# Shaping an antibody against RBM12

A tyrosine sits on a strand of human RNA-binding protein 12 (RBM12), offering a broad aromatic ring among mostly polar neighbours. Let's look at how an antibody Fv might meet this surface.

Here is the target: FCVYLKGLPFEAENKHVIDFFKKLDIVEDSIYIAYGPNGKATGEGFVEFRNEADYKAALCRHKQYMGNRFIQVHPITK

And here is the starting design: VH: QVQLVQSGAEVKKPGASVKVSCKASGYTFTSYYMNWVRQAPRQGLEWMGQIQPSEGETRLNQKFKDRVTMTRDTSTSTVYMELSSLRSEDTAVYYCARSGRETGDYYFDYWGQGTLVTVSS VL: DIVMTQTPLSLSVTPGQPASISCRSSESLLFTDGETYFYWYLHKPGQPPQLLIYLGSNRASGVPDRFSGSGSGTDFTLKISRVEAEDVGVYYCMQSHEMPNTFGGGTKVEIK

Predicted complex (target, then binder):
């Protein structure tokens, strides 16, 4: 039950992803934030959920704010 | 027939607080954000913040975060904005405005009639 | 915060003639989904503000087709093909690309 994240703020950290998905049962050690060659976040990431109900709730947070900017939440095809 | 009806005009002294209400009807109250926007005399529009009525979570313009509290009562479909430590520059018309939760819906499609708050000594 | 700069500050227009209002944002309002988070509102005397244009160029419900929005990135234009007496008021641009949402300073449109 994984989602793909786009539009993450350049300063995004795991704690910001945890807060964005608060009240959902995320697999915290599955959080991945992509970084470019200059050490700055690319705006992409993914995270896993422990059950289907929380995964579906996570998809409903598509284009809600993380910090000052909203982000995209997409389902992952395996 | 979406309708947003605000409480009446208020006159306050500097240092006081004001609490403005906005009662919503004609739609599912908990499915939309409610925003507060103000306009001081001879000034433009200024976004103050928003509240998510289902959970009560707020996102506030940093300019106001220490002085503004936004709450809601889902049983009456009403949101409230309280501004404390009032100054003369807080004299303005205060509007509630509805917006959606999804992408492209962070615009204000329905507005309340406005509440004039006058701060004078 | 994203700064929205409108020009002109005021317009005095003969009824039936066109009008054009410009708004510039301090950074691009184009998001990674391909949408532009830019809006126009009209504040008529004695009424609350009303939405005219959303997501760059889409007319809101009930808005006459004499209103059109265009532009991309940082530069946006609202055009009124034939100004009518009911179009009097102050026009505001707004962005929702970044919180806080910010408005332009307004353009007052009057009939001469």
């Amino acid at each position: 039950f994984c989602v793909y994240l786009k539009g993450l703020p350049f300063e995004a950290e795991n704690k910001h992803v945890i807060d964005f998905f608060k009240k959902l049962d995320i697999v915290e050690d599955s959080i991945y934030i992509a970084y470019g060659p200059n050490g700055k976040a690319t705006g992409e990431g993914f995270v896993e959920f422990r059950n289907e109900a929380d995964y579906k709730a996570a998809l409903c947070r598509h284009k809600q704010y993380m910090g000052n900017r909203f982000i995209q939440v997409h389902p992952i095809t395996k | 027939q979406v309708q947003l009806v605000q409480s009446g005009a208020e006159v306050k002294k500097p240092g006081a607080s004001v609490k403005v209400s906005c009662k919503a009807s004609g739609y599912t109250f908990t499915s939309y954000y409610m925003n507060w926007v103000r306009q001081a005399p001879r000034q433009g529009l200024e976004w103050m913040g928003q509240i998510q009525p289902s959970e009560g979570e707020t996102r506030l313009n940093q300019k106001f975060k220490d002085r503004v509290t936004m709450t809601r009562d889902t049983s009456t479909s009403t949101v409230y904005m309280e501004l404390s430590s009032l100054r003369s520059e807080d004299t303005a018309v205060y509007y509630c405005a509805r917006s959606g939760r999804e992408t492209g819906d962070y615009y204000f499609d329905y507005w309340g009639q406005g509440t004039l708050v006058t701060v004078s000594s | 915060d994203i700064v929205m700069t409108q020009t002109p500050l005021s317009l005095s227009v003969t009824p039936g003639q066109p009008a054009s209002i410009s708004c510039r944002s301090s950074e691009s309002l184009l998001f990674t989904d391909g949408e532009t988070y830019f809006y126009w509102y009209l504040h008529k005397p004695g009424q609350p503000p009303q939405l005219l244009i959303y997501l760059g160029s889409n007319r809101a419900s009930g808005v006459p087709d004499r209103f059109s929005g265009s532009g991309s990135g940082t530069d946006f234009t609202l055009k009124i093909s034939r100004v009518e007496a009911e179009d009097v008021g102050v026009y505001y641009c707004m962005q929702s690309h970044e919180m806080p949402n910010t408005f332009g300073g307004g353009t007052k449109v009057e009939i001469k």

That tyrosine is Tyr65. Antibody residues carry a VH or VL label and target residues carry none, with numbering sequential along each chain. Every structure and outcome here comes from computation, and none from measurement.

1. We begin with VH Gln50Leu + VL Met99Asp, in CDR-H2 and CDR-L3. The starting design cannot be placed reliably on the target, so the old residues have no contacts to describe. The candidate ranks worse, and we keep the start. Its placement is also uncertain, and we cannot separate the two edits.

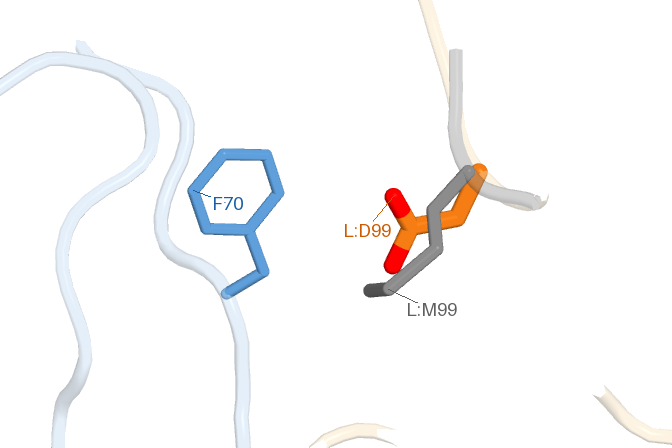
VL Met99Asp near Phe70, with the old binder laid onto the new pose, the old side chain gray, the new one orange and the target blue. The close-ups each come from a single predicted structure, whose polar contacts are dashed; the text follows the consensus of the predictions, so the two can differ.

2. From the same start, with no contacts to guide us, we try VH Gln50Met + VL His97Tyr, again in CDR-H2 and CDR-L3. This scores far above the start, and both edits carry forward. VH Met50 now rests against Tyr65, while VL Tyr97 lies against Arg69 and hydrogen-bonds to it. A flexible nonpolar chain plausibly suits the target's ring, as tyrosine suits arginine, but the credit belongs to the pair.

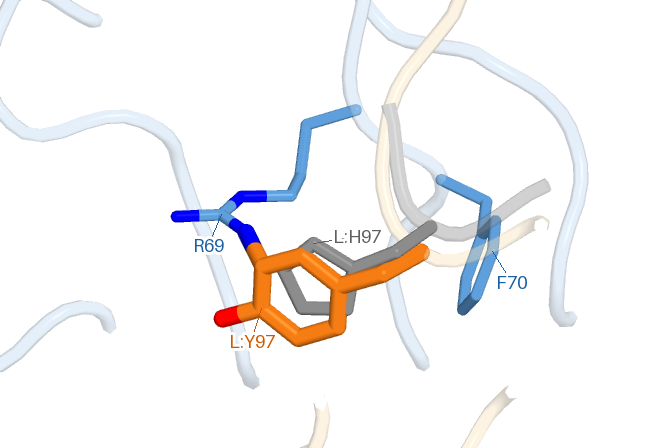
VL His97Tyr beside Arg69 and Phe70.

3. Next, VH Met50Ile replaces the methionine touching Tyr65. The predicted effect is strongly negative, so methionine stays. The candidate has no dependable placement. Isoleucine is also nonpolar, but it branches near the backbone and may be unable to follow methionine's path to the ring.

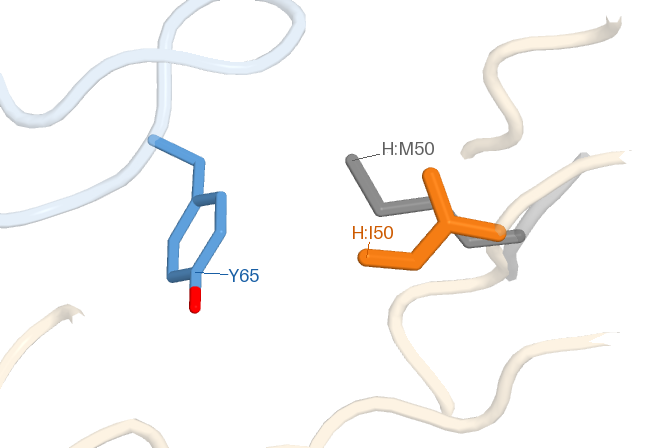
VH Met50Ile near Tyr65, with the old binder laid onto the new pose.

4. In CDR-L1, VL Tyr37Trp changes a residue that hydrogen-bonds to Lys63 and leans on Phe70. It ranks far worse than the best design so far. The modelled complex becomes unreliable, perhaps because tryptophan is bulkier and lacks the hydroxyl.

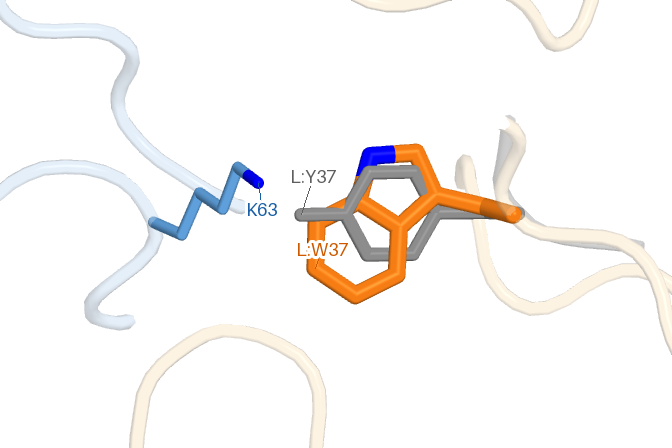
VL Tyr37Trp near Lys63, with the old binder laid onto the new pose.

5. VL Tyr37His puts a smaller ring in place of that same partner of Lys63 and Phe70. This scores far below the best design so far, and we keep tyrosine. Again no trustworthy placement emerges. Bulk cannot explain both results, so tyrosine's particular reach and hydroxyl probably matter.

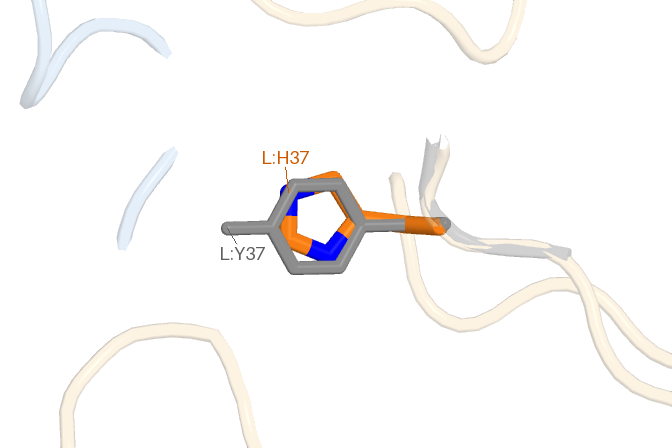
VL Tyr37His, with the old binder laid onto the new pose.

6. Over in CDR-H3, VH Arg101Phe replaces an arginine that has no consistent target contact. The predicted effect is positive, and we keep the edit. The backbone of VH Phe101 hydrogen-bonds to Gln64, although VL Asp33 loses its salt bridge with Lys63. Since the new bond uses the backbone, the ring may help indirectly by shaping the loop.

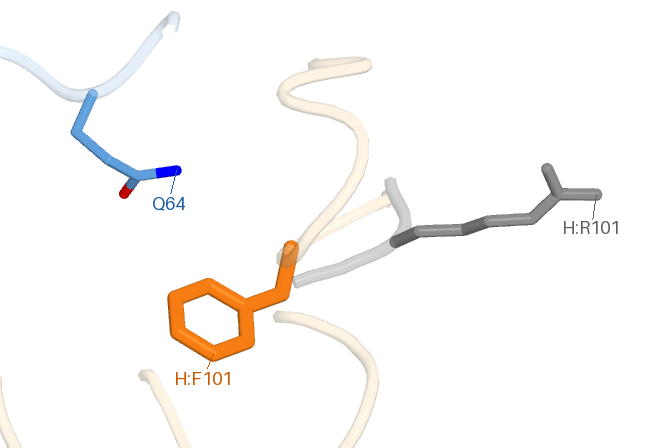
VH Arg101Phe beside Gln64.

7. VL Asn101His alters a CDR-L3 residue that only grazes Tyr65. The candidate ranks worse and is set aside. Histidine also just brushes the ring. Elsewhere, the salt bridge from VL Asp33 returns, and the backbones of VL Thr32 and VL Ser96 gain hydrogen bonds to Gln72 and Tyr65, respectively. These contacts do not explain the decline.

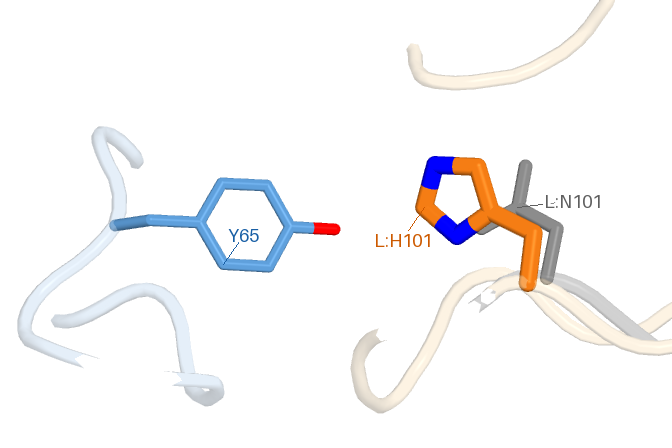
VL Asn101His beside Tyr65.

8. Now consider VL Met99Tyr. The methionine nestles against Tyr65 and Asn68, and its backbone hydrogen-bonds to that of Asn68. The edit has a large negative predicted effect, so we leave it behind. The antibody can no longer be placed with confidence, possibly because a rigid ring crowds this spot.

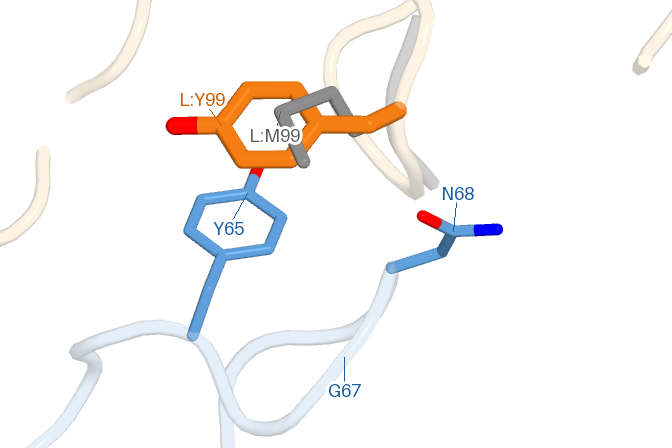
VL Met99Tyr with Tyr65, Gly67 and Asn68.

9. VH Tyr106Met replaces a CDR-H3 tyrosine that touches Tyr65 and Phe70 and hydrogen-bonds to the Lys63 backbone. It scores below the best design so far. Methionine keeps both ring contacts but loses the bond. VH Tyr33 and VH Phe101 also lose their bonds to Gln64, and VL Tyr37 stops resting on Lys63, though VL Asp33 regains its salt bridge. Nonpolar contact seems to do only part of tyrosine's job.

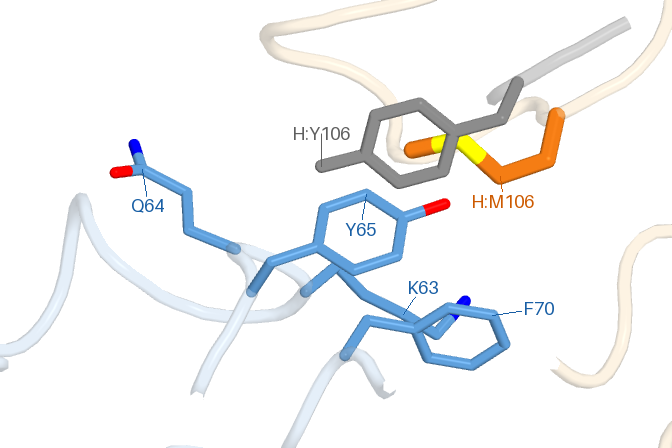
VH Tyr106Met with Lys63, Gln64, Tyr65 and Phe70.

10. With VH Tyr106Val, a short branched side chain replaces that same link to Lys63, Tyr65 and Phe70. This ranks far worse, and tyrosine stays. Valine reaches only Phe70. The same Gln64 bonds disappear, as does one from VH Arg59 to the Tyr65 backbone. VL Thr32 gains contact with Lys6 and VL Asp33 bridges to Lys63, but the lost reach apparently matters more.

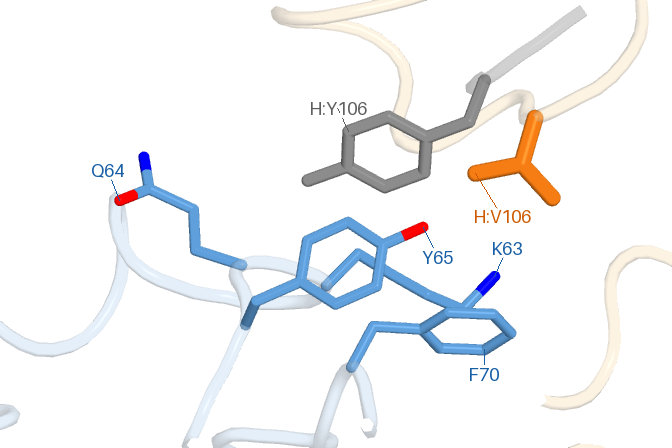
VH Tyr106Val with Lys63, Gln64, Tyr65 and Phe70.

11. VL Met99Leu takes us back to the methionine against Tyr65 and Asn68. The candidate ranks better and becomes the best design so far. Leucine preserves both contacts and the backbone bond. VL Asp33 regains its salt bridge, while VH Tyr33 loses its bond to Gln64. Leucine may fill the space with less flexibility than methionine and less bulk than tyrosine. A nonpolar preference would also fit the earlier aspartate result, though that edit has no separate test.

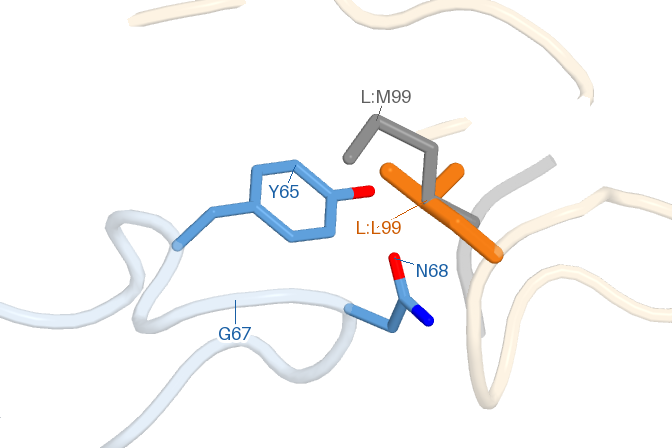
VL Met99Leu with Tyr65, Gly67 and Asn68.

12. On this updated background we retry VH Met50Ile, where methionine still touches Tyr65. The predicted effect is negative, and methionine remains. This time we can read the contacts: isoleucine scarcely reaches Tyr65, while VH Arg59 gains contact with Gly67. That supports the idea that this position needs length and flexibility as well as nonpolar character.

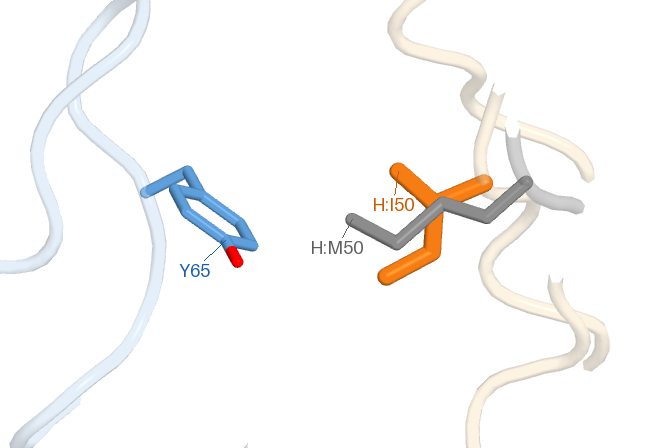
VH Met50Ile beside Tyr65.

13. VH Tyr106Leu + VL Thr32Ser changes both the tyrosine linking Lys63, Tyr65 and Phe70 and a CDR-L1 threonine hydrogen-bonded to Gln72. The pair scores below the best design so far and is dropped. Leucine retains only Phe70, while serine keeps the Gln72 bond and adds one from its backbone to Lys6. VL Glu98 gains contact with Asn68, but VL Asp33 loses its salt bridge, and packing is lost between VH Arg59 and Tyr65 and between VL Tyr97 and Arg69. Removing the tyrosine is the likelier cause, though neither edit is isolated.

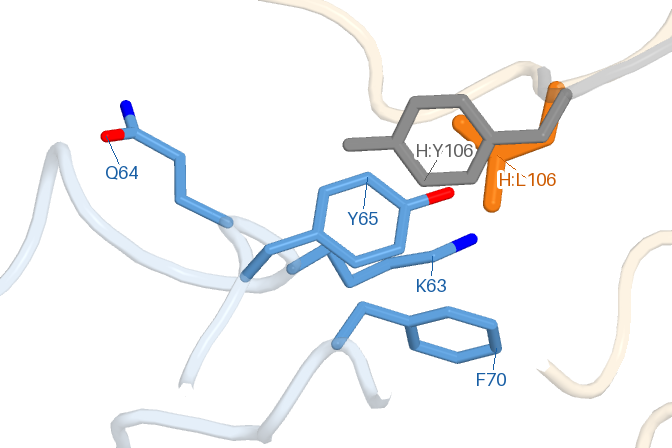
VH Tyr106Leu with Lys63, Gln64, Tyr65 and Phe70.

14. VL Tyr97Asp puts a negative charge by Arg69, which the tyrosine lies against and hydrogen-bonds through both side chain and backbone. The candidate ranks far worse, so we keep tyrosine. Aspartate retains the backbone bond and forms a salt bridge, but gives up the packing. VL Thr32 gains contacts with Lys6 and Gln72, while VL Asp33 loses its bridge to Lys63. An exposed charge pair, competing with water, may be worth less than a ring covering the arginine.

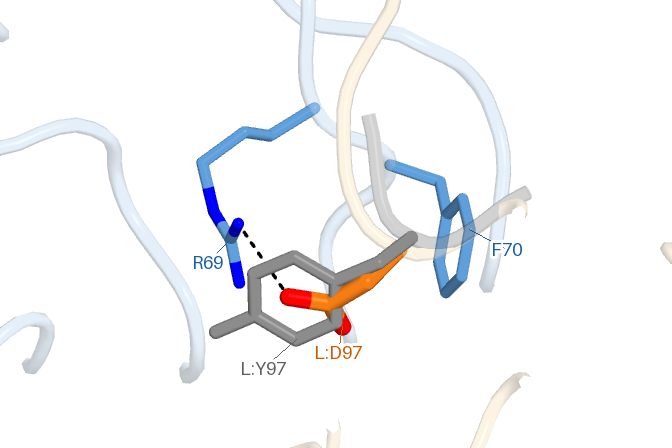
VL Tyr97Asp beside Arg69 and Phe70.

The overall best is candidate 11, carrying VH Gln50Met + VH Arg101Phe + VL His97Tyr + VL Met99Leu. It ranks far better than the start, with moderate confidence in its predicted interface.

Here is its sequence: VH: QVQLVQSGAEVKKPGASVKVSCKASGYTFTSYYMNWVRQAPRQGLEWMGMIQPSEGETRLNQKFKDRVTMTRDTSTSTVYMELSSLRSEDTAVYYCARSGFETGDYYFDYWGQGTLVTVSS VL: DIVMTQTPLSLSVTPGQPASISCRSSESLLFTDGETYFYWYLHKPGQPPQLLIYLGSNRASGVPDRFSGSGSGTDFTLKISRVEAEDVGVYYCMQSYELPNTFGGGTKVEIK

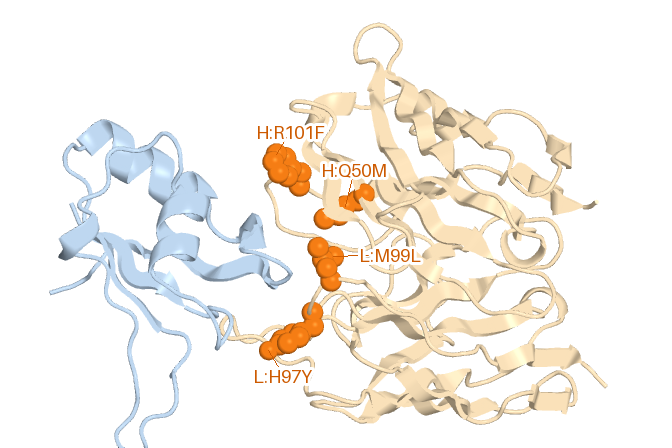
The whole final complex, with the target pale blue, the binder pale orange and side chains that differ from the start as orange spheres.

So what does this target want? Around Tyr65, the predictions favor a fitted, largely nonpolar surround: flexible VH Met50 and compact VL Leu99, joined by VH Tyr33 and VH Arg59. They favor tyrosines at VH 106 and VL 37, each touching Phe70 while hydrogen-bonding to Lys63. At Arg69 they favor the ring of VL Tyr97, with VL Glu98 supplying the charge, and at VH 101 they prefer phenylalanine to arginine. In support, VL Phe31 and VL Thr32 meet Gln72, while VL Asp33 and the VH Gly104 backbone engage Lys63.

The predictions argue against isoleucine at VH 50, a bulky ring at VL 99, tryptophan or histidine at VL 37, aliphatic replacements at VH 106, and trading the ring at VL 97 for a salt bridge.